Changing a minibinder against a RESTRICTED TEV MOVEMENT 2-like protein

The target is inactive protein RESTRICTED TEV MOVEMENT 2-like from Triticinae, possibly just one domain of it.

Target sequence: MGLLTRECVNELRTAHDRVAGGLDNLERFLQTINKLVEQSRMASELITAAENTVREHTSQKEQLQQKMQDEAVLKEQLQKKIEEGAALKEQLQTQMQENASLKEKIQKKDQENAILKDQVKSLKEQMQKKDQGNAILKES

Starting binder: SKEWARLAKEHRGLHAQLESAVAGFKASVGKSDKKEKAFLAEIVSTSAQILVVLDKLLDVQDADANS

The predicted pose of the binder on its target:
């Protein structure tokens, strides 16, 4: 128990009253004086214990407050990272859609180029037939 | 609290004074009636002051417990 009590103070008050009021014999008087000193010493010890308890509690409260502040900062940082991650995911999805669209366009262009290549080949063959036919007519 | 610390320091000083007065009283018994009476008066005065300080400490302690 680190608390000063009214019982402790009342014991000191009783010893004080006896000394102040006088006593019949020296032996009882000295015993009362010794008790007065002892009760005052006990009060000092309780006062010191109470001071130490309060100091310890204050230190613990300060530590808790600092930890709560640190936690709040970390929670805010985590929330910002979650939001950044969501934004990046949305951007990635958009890019994937754009890439799919570009792949489709490339495929269509490859098909168109293949058709044009066949058409050029066919026209070259027709031109060769006309040149051969023209060569036959001249020898002719 | 600041009031508690002030009162606690005051009590420690008064207790040291009480111890000194009691030692002086014991040394004077049977040797000097004048010194004996002077030390006894100091014991009574000092212990009365101690009681005042301790009552105030109890009041501060009660106020802190209720806040």
């Amino acid at each position: 128990m680190g608390l000063l009590t009214r019982e402790c103070v009342n014991e000191l008050r009783t010893a004080h009253d006896r000394v102040a009021g006088g006593l019949d014999n020296l032996e009882r008087f000295l015993q009362t004086i010794n008790k007065l000193v002892e009760q005052s010493r006990m009060a000092s010890e309780l006062i010191t214990a109470a001071e130490n308890t309060v100091r310890e509690h204050t230190s613990q409260k300060e530590q808790l407050q600092q930890k709560m502040q640190d936690e709040a900062v970390l929670k805010e940082q985590l929330q910002k990272k979650i939001e950044e991650g969501a934004a990046l995911k949305e951007q990635l999805q958009t890019q994937m859609q754009e890439n799919a669209s570009l792949k489709e366009k490339i495929q269509k262009k490859d098909q168109e180029n293949a058709i044009l290549k066949d058409q050029v080949k066919s026209l070259k063959e027709q031109m060769q037939k006309k040149d051969q036919g023209n060569a036959i007519l001249k020898e002719s | 609290s600041k009031e508690w610390a002030r009162l606690a320091k005051e009590h420690r000083g008064l207790h040291a004074q009480l111890e000194s007065a009691v030692a002086g009283f014991k040394a004077s018994v049977g040797k000097s009636d004048k010194k004996e009476k002077a030390f006894l008066a100091e014991i009574v005065s000092t212990s009365a002051q101690i009681l005042v300080v301790l009552d105030k400490l109890l009041d501060v302690q009660d106020a802190d417990a209720n806040s």

All structures here are computer models, and the binding outcomes are predictions drawn from them, not measurements.

The starting binder is the template, the best design so far, and it first receives R12→L/S47→E/I50→L/D55→Q. Binder R12 and D55 form salt bridges with target E51 and R13, S47 hydrogen-bonds to target H16, and I50 grazes target L12 and S40. The mutant is predicted to bind less tightly. It has no reliable pose, perhaps because several polar pairings are disturbed at once.

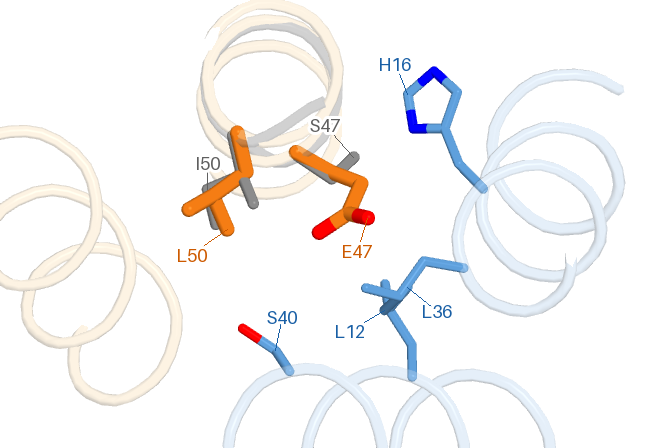
S47→E and I50→L near target L12, H16, L36 and S40, with old side chains gray, new ones orange and target residues blue. Throughout, dashed lines are the polar contacts of just the one model drawn; the text counts only contacts that most of the models share.

Next is E19→Y/L57→E/D59→F. Binder L57 rests on target L4 and I47, while E19 and D59 only brush target V37 and R6. With these changes, predicted binding goes down and the placement becomes uncertain. A charge on that greasy patch is a plausible cause.

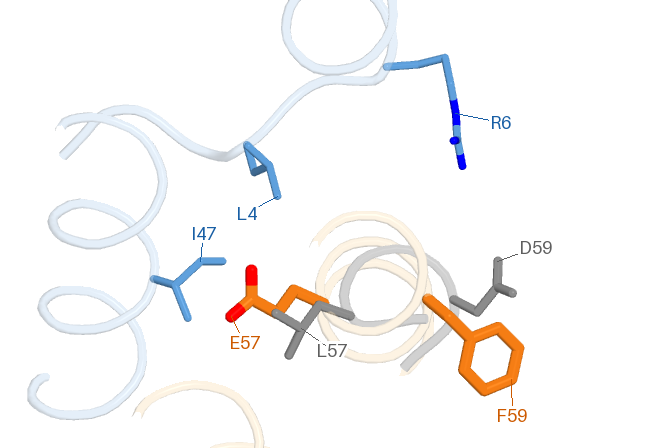
L57→E and D59→F near target L4, R6 and I47.

H11→V/L51→R/L54→F/Q61→R touches both binder helices. H11 hydrogen-bonds to target S44, L51 lies against target L12, R13 and H16, L54 meets target V9 and A43, and Q61 bonds to the backbone of target L4. The computed verdict is destabilizing, with no dependable pose. Valine cannot keep the histidine's bond, and arginine may be repelled by target R13.

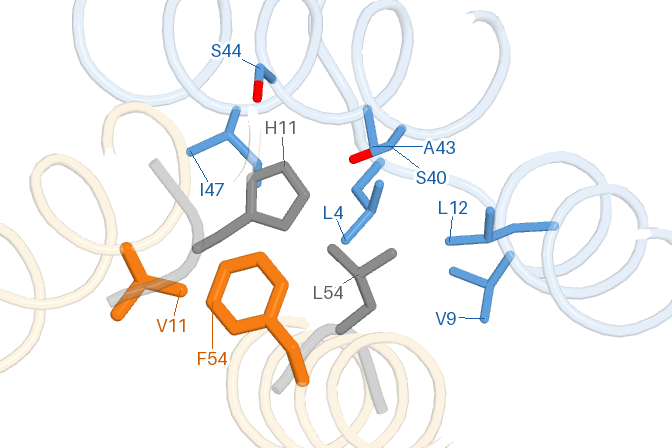
H11→V and L54→F laid onto the template's pose, near target V9, A43, S44 and I47.

In A8→P/L18→K/L51→M/L54→F, the same two leucines change, along with binder L18, which packs against target L36 and V37, and A8, at the edge of target I47 and E51. The modelled complex is less stable and poorly defined. Proline may disrupt the first helix, and lysine brings charge to a nonpolar contact.

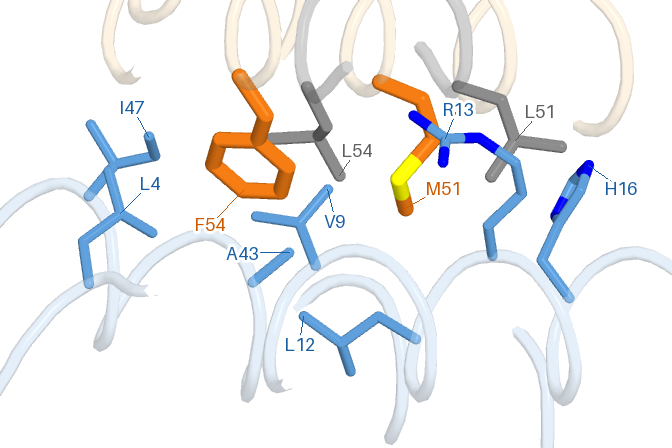
L54→F and L51→M near target V9, L12, R13, H16 and A43.

I43→V/L51→F alters binder I43, which skims target V19, I33 and L36, and again L51, on target L12, R13 and H16. The variant is predicted to be about as strong as the template, which stays. The ring meets target V9 and R13 but leaves L12 and H16, and binder D59 gains a salt bridge to target R6. Gains and losses may cancel.

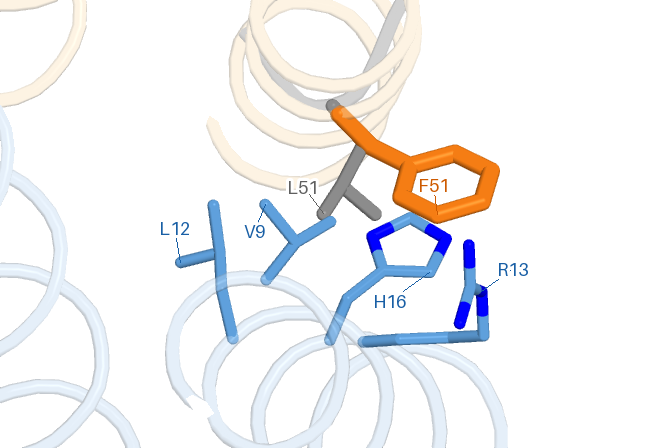
L51→F near target V9, L12, R13 and H16.

The following design is K26→R/A48→I/D55→L. Binder K26 hydrogen-bonds to target N34, A48 lightly meets target H16, and D55 pairs with target R13. This mutant is expected to bind more weakly. Its pose is unresolved, but leucine cannot balance the arginine's charge, which may contribute.

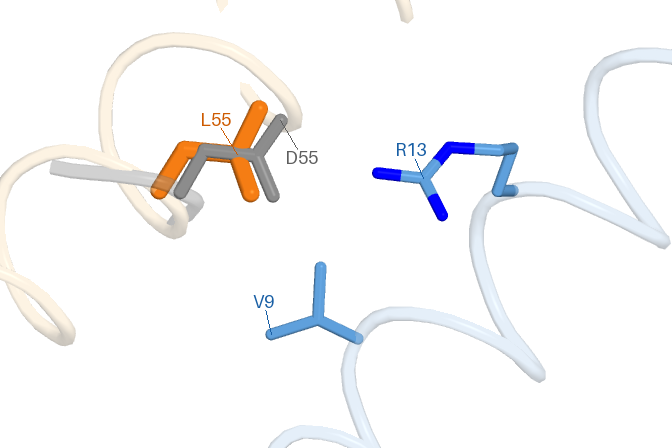
D55→L near target V9 and R13.

F25→E/D55→N/D59→E changes binder F25, nestled against target F29, L30 and I33, plus the aspartates facing target R13 and R6. Predicted binding falls, and no clear pose emerges. Swapping an aromatic ring for a charge in a hydrophobic cluster is probably costly, as may be neutralizing binder D55.

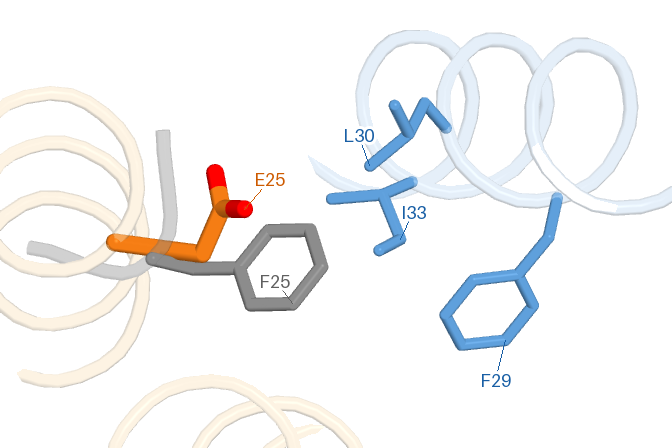
F25→E near target F29, L30 and I33.

L18→F/V22→A/L58→G resizes three hydrophobic residues. Binder L18 and V22 share target I33, L36 and V37, and L58 covers target L4, T5, R6 and V9. The prediction is destabilizing, with an uncertain pose. Alanine and glycine remove packing surface, and glycine also tends to loosen a helix.

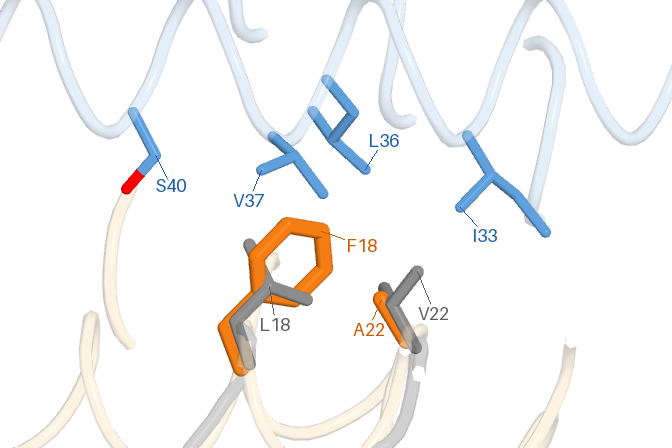
L18→F and V22→A near target I33, L36, V37 and S40.

With A8→D/K26→L/I50→F, the changes fall on binder K26, bonded to target N34, and on the peripheral A8 and I50, near target E51 and S40 respectively. The complex is computed to weaken, leaving no trustworthy pose. Aspartate may repel target E51, leucine cannot bond to N34, and the ring may lack room.

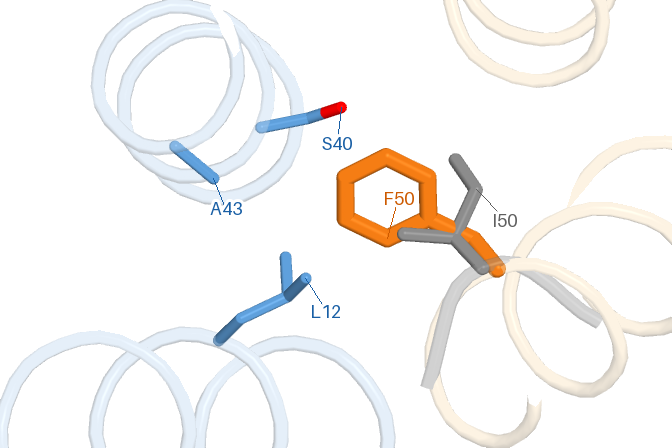
I50→F laid onto the template's pose, near target L12, S40 and A43.

L57→V/L58→K changes the neighbouring leucines that cover target L4 and I47 and the stretch from L4 to V9. The variant is predicted to be roughly level with the template and is not kept. Valine preserves its contacts, but lysine only skims target L4 and R6. Binder L54 also loses target V9, and D62 its salt bridge to target R6. The contacts do not explain why this costs so little.

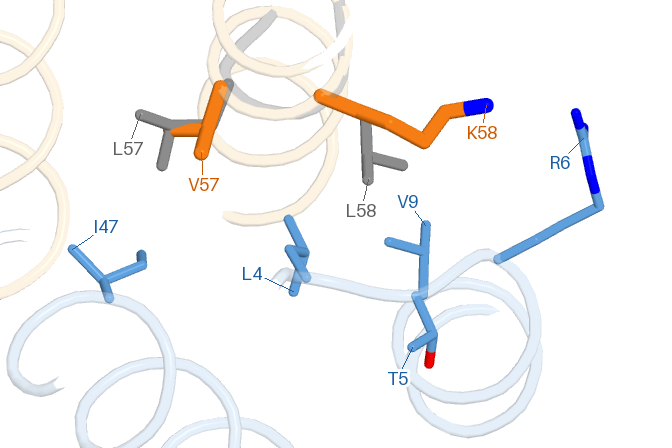
L58→K and L57→V near target L4, T5, R6, V9 and I47.

Then comes R12→Y/L58→I/A65→M. Binder R12 pairs with target E51, L58 covers target L4, T5, R6 and V9, and A65 has no lasting partner. The mutant is predicted to bind more tightly and becomes the template. Tyrosine packs against target S44 and hydrogen-bonds to T48 and E51, while isoleucine loses target T5 and methionine finds no steady contact. A ring with a polar tip plausibly suits this spot, though the changes are not tested separately.

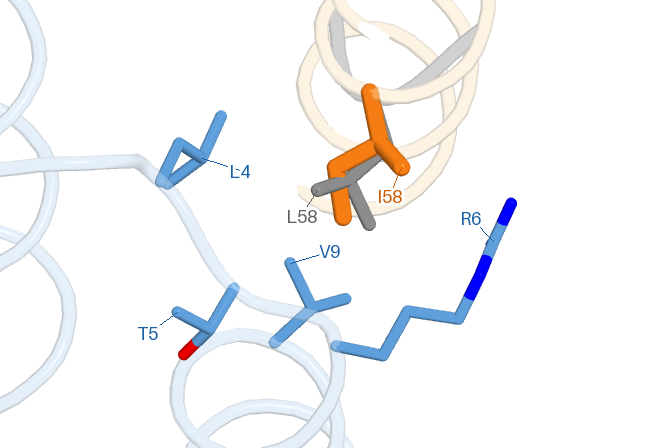
L58→I near target L4, T5, R6 and V9.

H15→D/S47→A/I50→L/D55→V is made on this new template. Binder H15 and S47 hydrogen-bond to target S40 and H16, I50 grazes target L12, and D55 pairs with target R13. Predicted binding drops sharply, with no settled pose. Alanine and valine cannot make those polar links, a likely part of the loss.

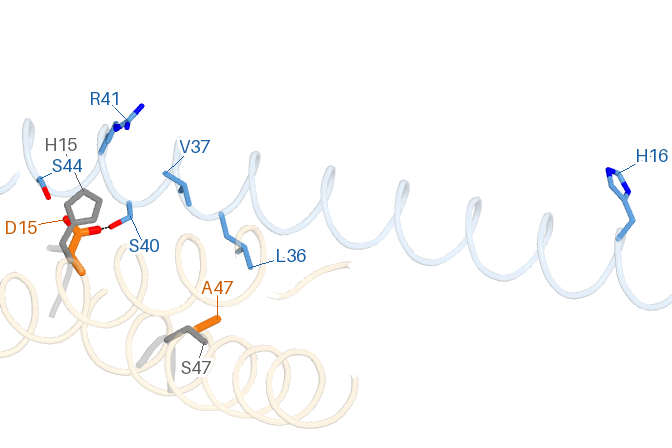
H15→D and S47→A near target H16, L36, S40 and R41.

In W4→F/H15→N/I58→L/D64→E, binder W4 lies on target I47, A50 and E51, H15 on target S40 and R41, and I58 on target L4, R6 and V9, while D64 has no steady partner. The computed verdict is stabilizing, and this becomes the template. Phenylalanine keeps the tryptophan's partners, asparagine keeps the bond to target S40, and leucine regains target T5. Glutamate reaches target V54 and, through its backbone, H57. Preserving the core while extending the interface may explain the gain.

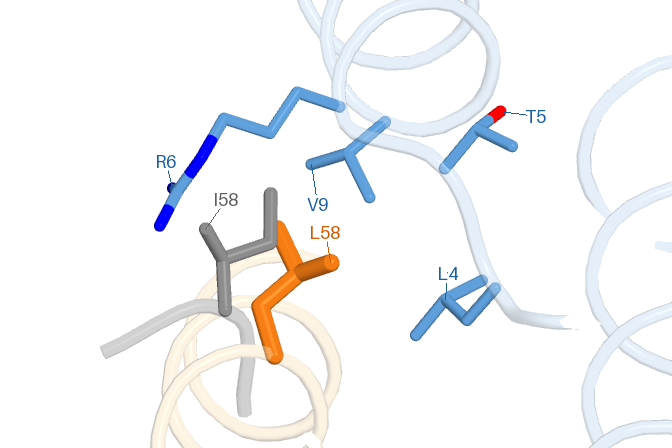
I58→L near target L4, T5, R6 and V9.

H11→W/L57→M changes two binder residues that touch target I47, with H11 also bonded to target S44. The modelled complex is much less stable and has no reliable pose. Tryptophan may be too large to reproduce the histidine's fit, though methionine could share the blame.

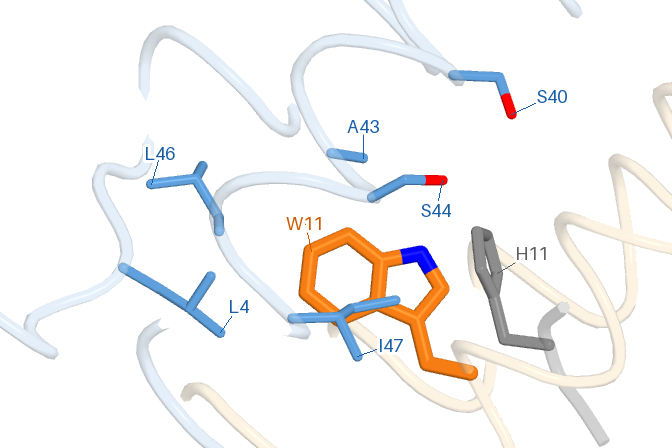
H11→W near target S40, A43, S44 and I47.

H11→L/E19→D/M65→D/S67→D revisits that histidine. In this template, binder E19 forms a salt bridge with target R41, M65 packs against target V54 and H57, and S67 hydrogen-bonds to target K61. The variant is predicted to be far weaker, its placement unclear. Valine, tryptophan and leucine at binder position 11 have all accompanied losses, suggesting that histidine's size and polarity both matter.

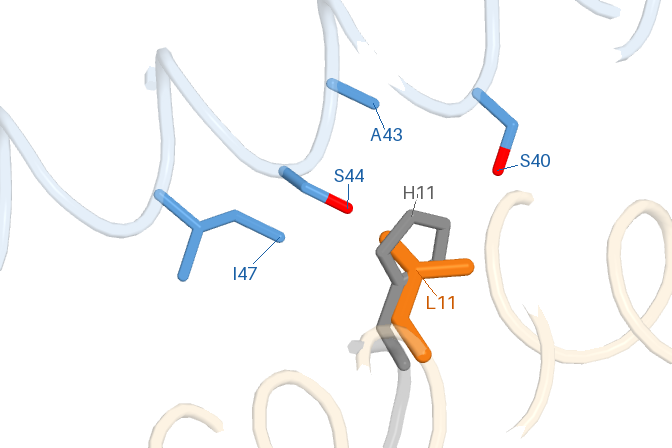
H11→L near target S40, A43, S44 and I47.

E19→D/L51→F shortens the binder's partner for target R41 and replaces the leucine on target L12, R13 and H16. The mutant is expected to bind much less tightly. Aspartate keeps the salt bridge, but phenylalanine makes no steady contact, and binder D62 loses target R6. The ring was tolerated earlier, when it reached target V9 and R13, so its fit seems to depend on its surroundings.

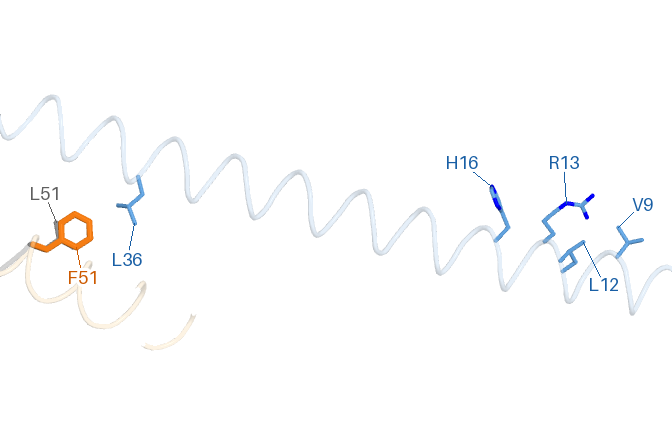
L51→F near target V9, L12, R13 and H16.

For S1→A/E19→N/S47→A, binder S1 just brushes target V54, E19 pairs with target R41, and S47 bonds to target H16. Predicted binding falls steeply, and the pose is unresolved. Losing a salt bridge and a hydrogen bond together is a likely reason.

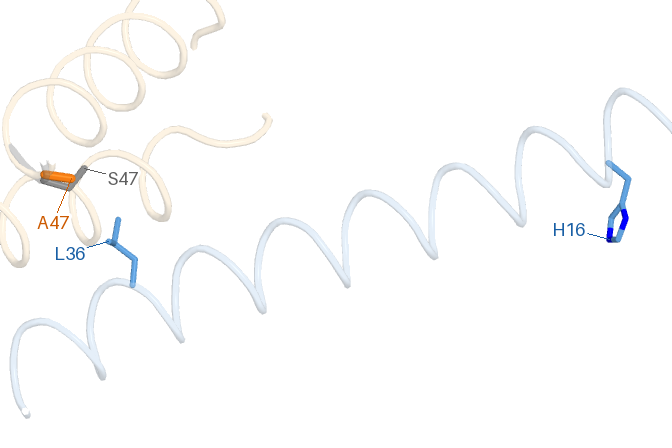
S47→A near target H16 and L36.

L40→V/I50→T trims binder L40, on target F29, and I50, now packed against target L12. The computed verdict is stabilizing, making this the template. Both smaller residues keep their partners, binder H11 adds bonds to the backbone of target S40 and S44, and E19 gains packing against target V37. Less bulk may let the helices settle better, consistent with the losses in designs carrying leucine or phenylalanine at binder position 50.

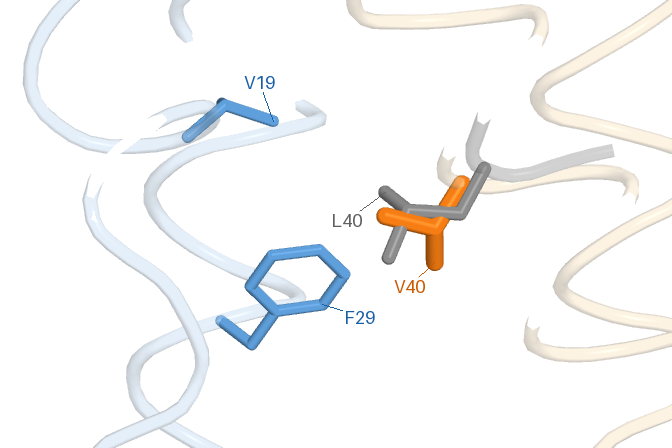
L40→V near target V19 and F29.

Y12→E/L18→F/K26→V/I43→E changes binder Y12, bonded to target T48 and E51, L18, on target L36 and V37, K26, on target L30 and N34, and I43, skimming target V19, I33 and L36. The modelled complex is greatly weakened and lacks a clear pose. The glutamates would face a like charge and a greasy patch, and either could hurt.

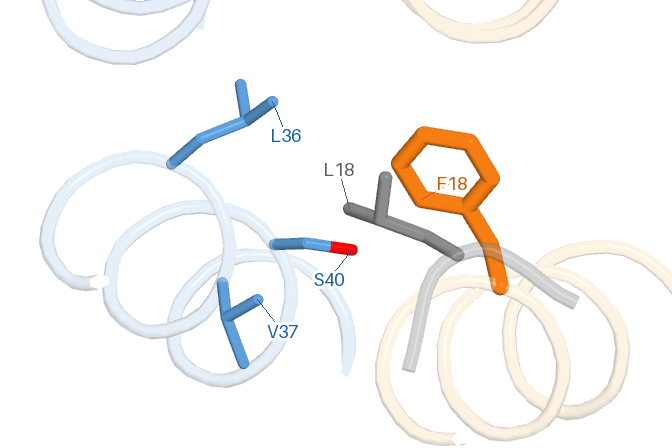
L18→F laid onto the template's pose, near target L36, V37 and S40.

The best design overall carries W4→F/R12→Y/H15→N/L40→V/I50→T/D64→E/A65→M. It has a confidently modelled interface and is predicted to bind far better than the start.

Final binder: SKEFARLAKEHYGLNAQLESAVAGFKASVGKSDKKEKAFVAEIVSTSAQTLVVLDKLLDVQDAEMNS

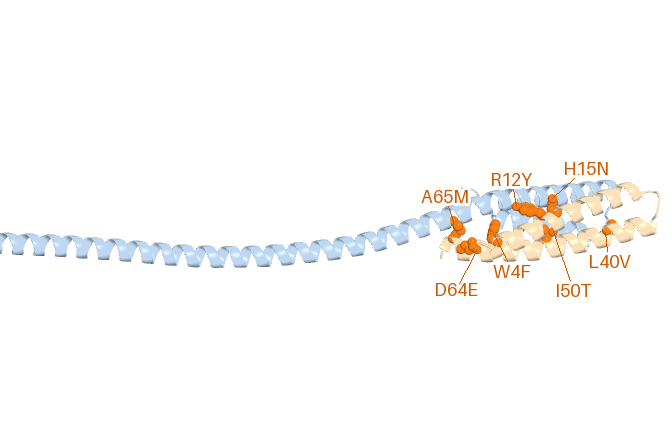
The whole final complex, with the target pale blue, the binder pale orange and side chains that differ from the start as orange spheres.

The predictions favor a hydrophobic strip along both binder helices. Binder L18, V22 and F25 cover the target patch from F29 to V37, L51 and L54 meet target L12 and V9, and F4 and L57 meet target I47. Binder positions 57 and 58 allow some variation, while 40 and 50 do well with compact valine and threonine.

They also favor matched polar partners: binder H11 for target S44, Y12 for T48 and E51, N15 for S40, K26 for N34 and S47 for H16. Acids at binder 19, 55 and 62 answer target R41, R13 and R6, and binder E64 and M65 extend the contact toward target V54 and H57.

The models generally disfavor charges at binder 18, 25 and 57, added bulk at 18, 50 and 54, and replacing H11, K26, S47 or D55. Every design combines several changes, so these preferences are inferences and no single change is proven responsible.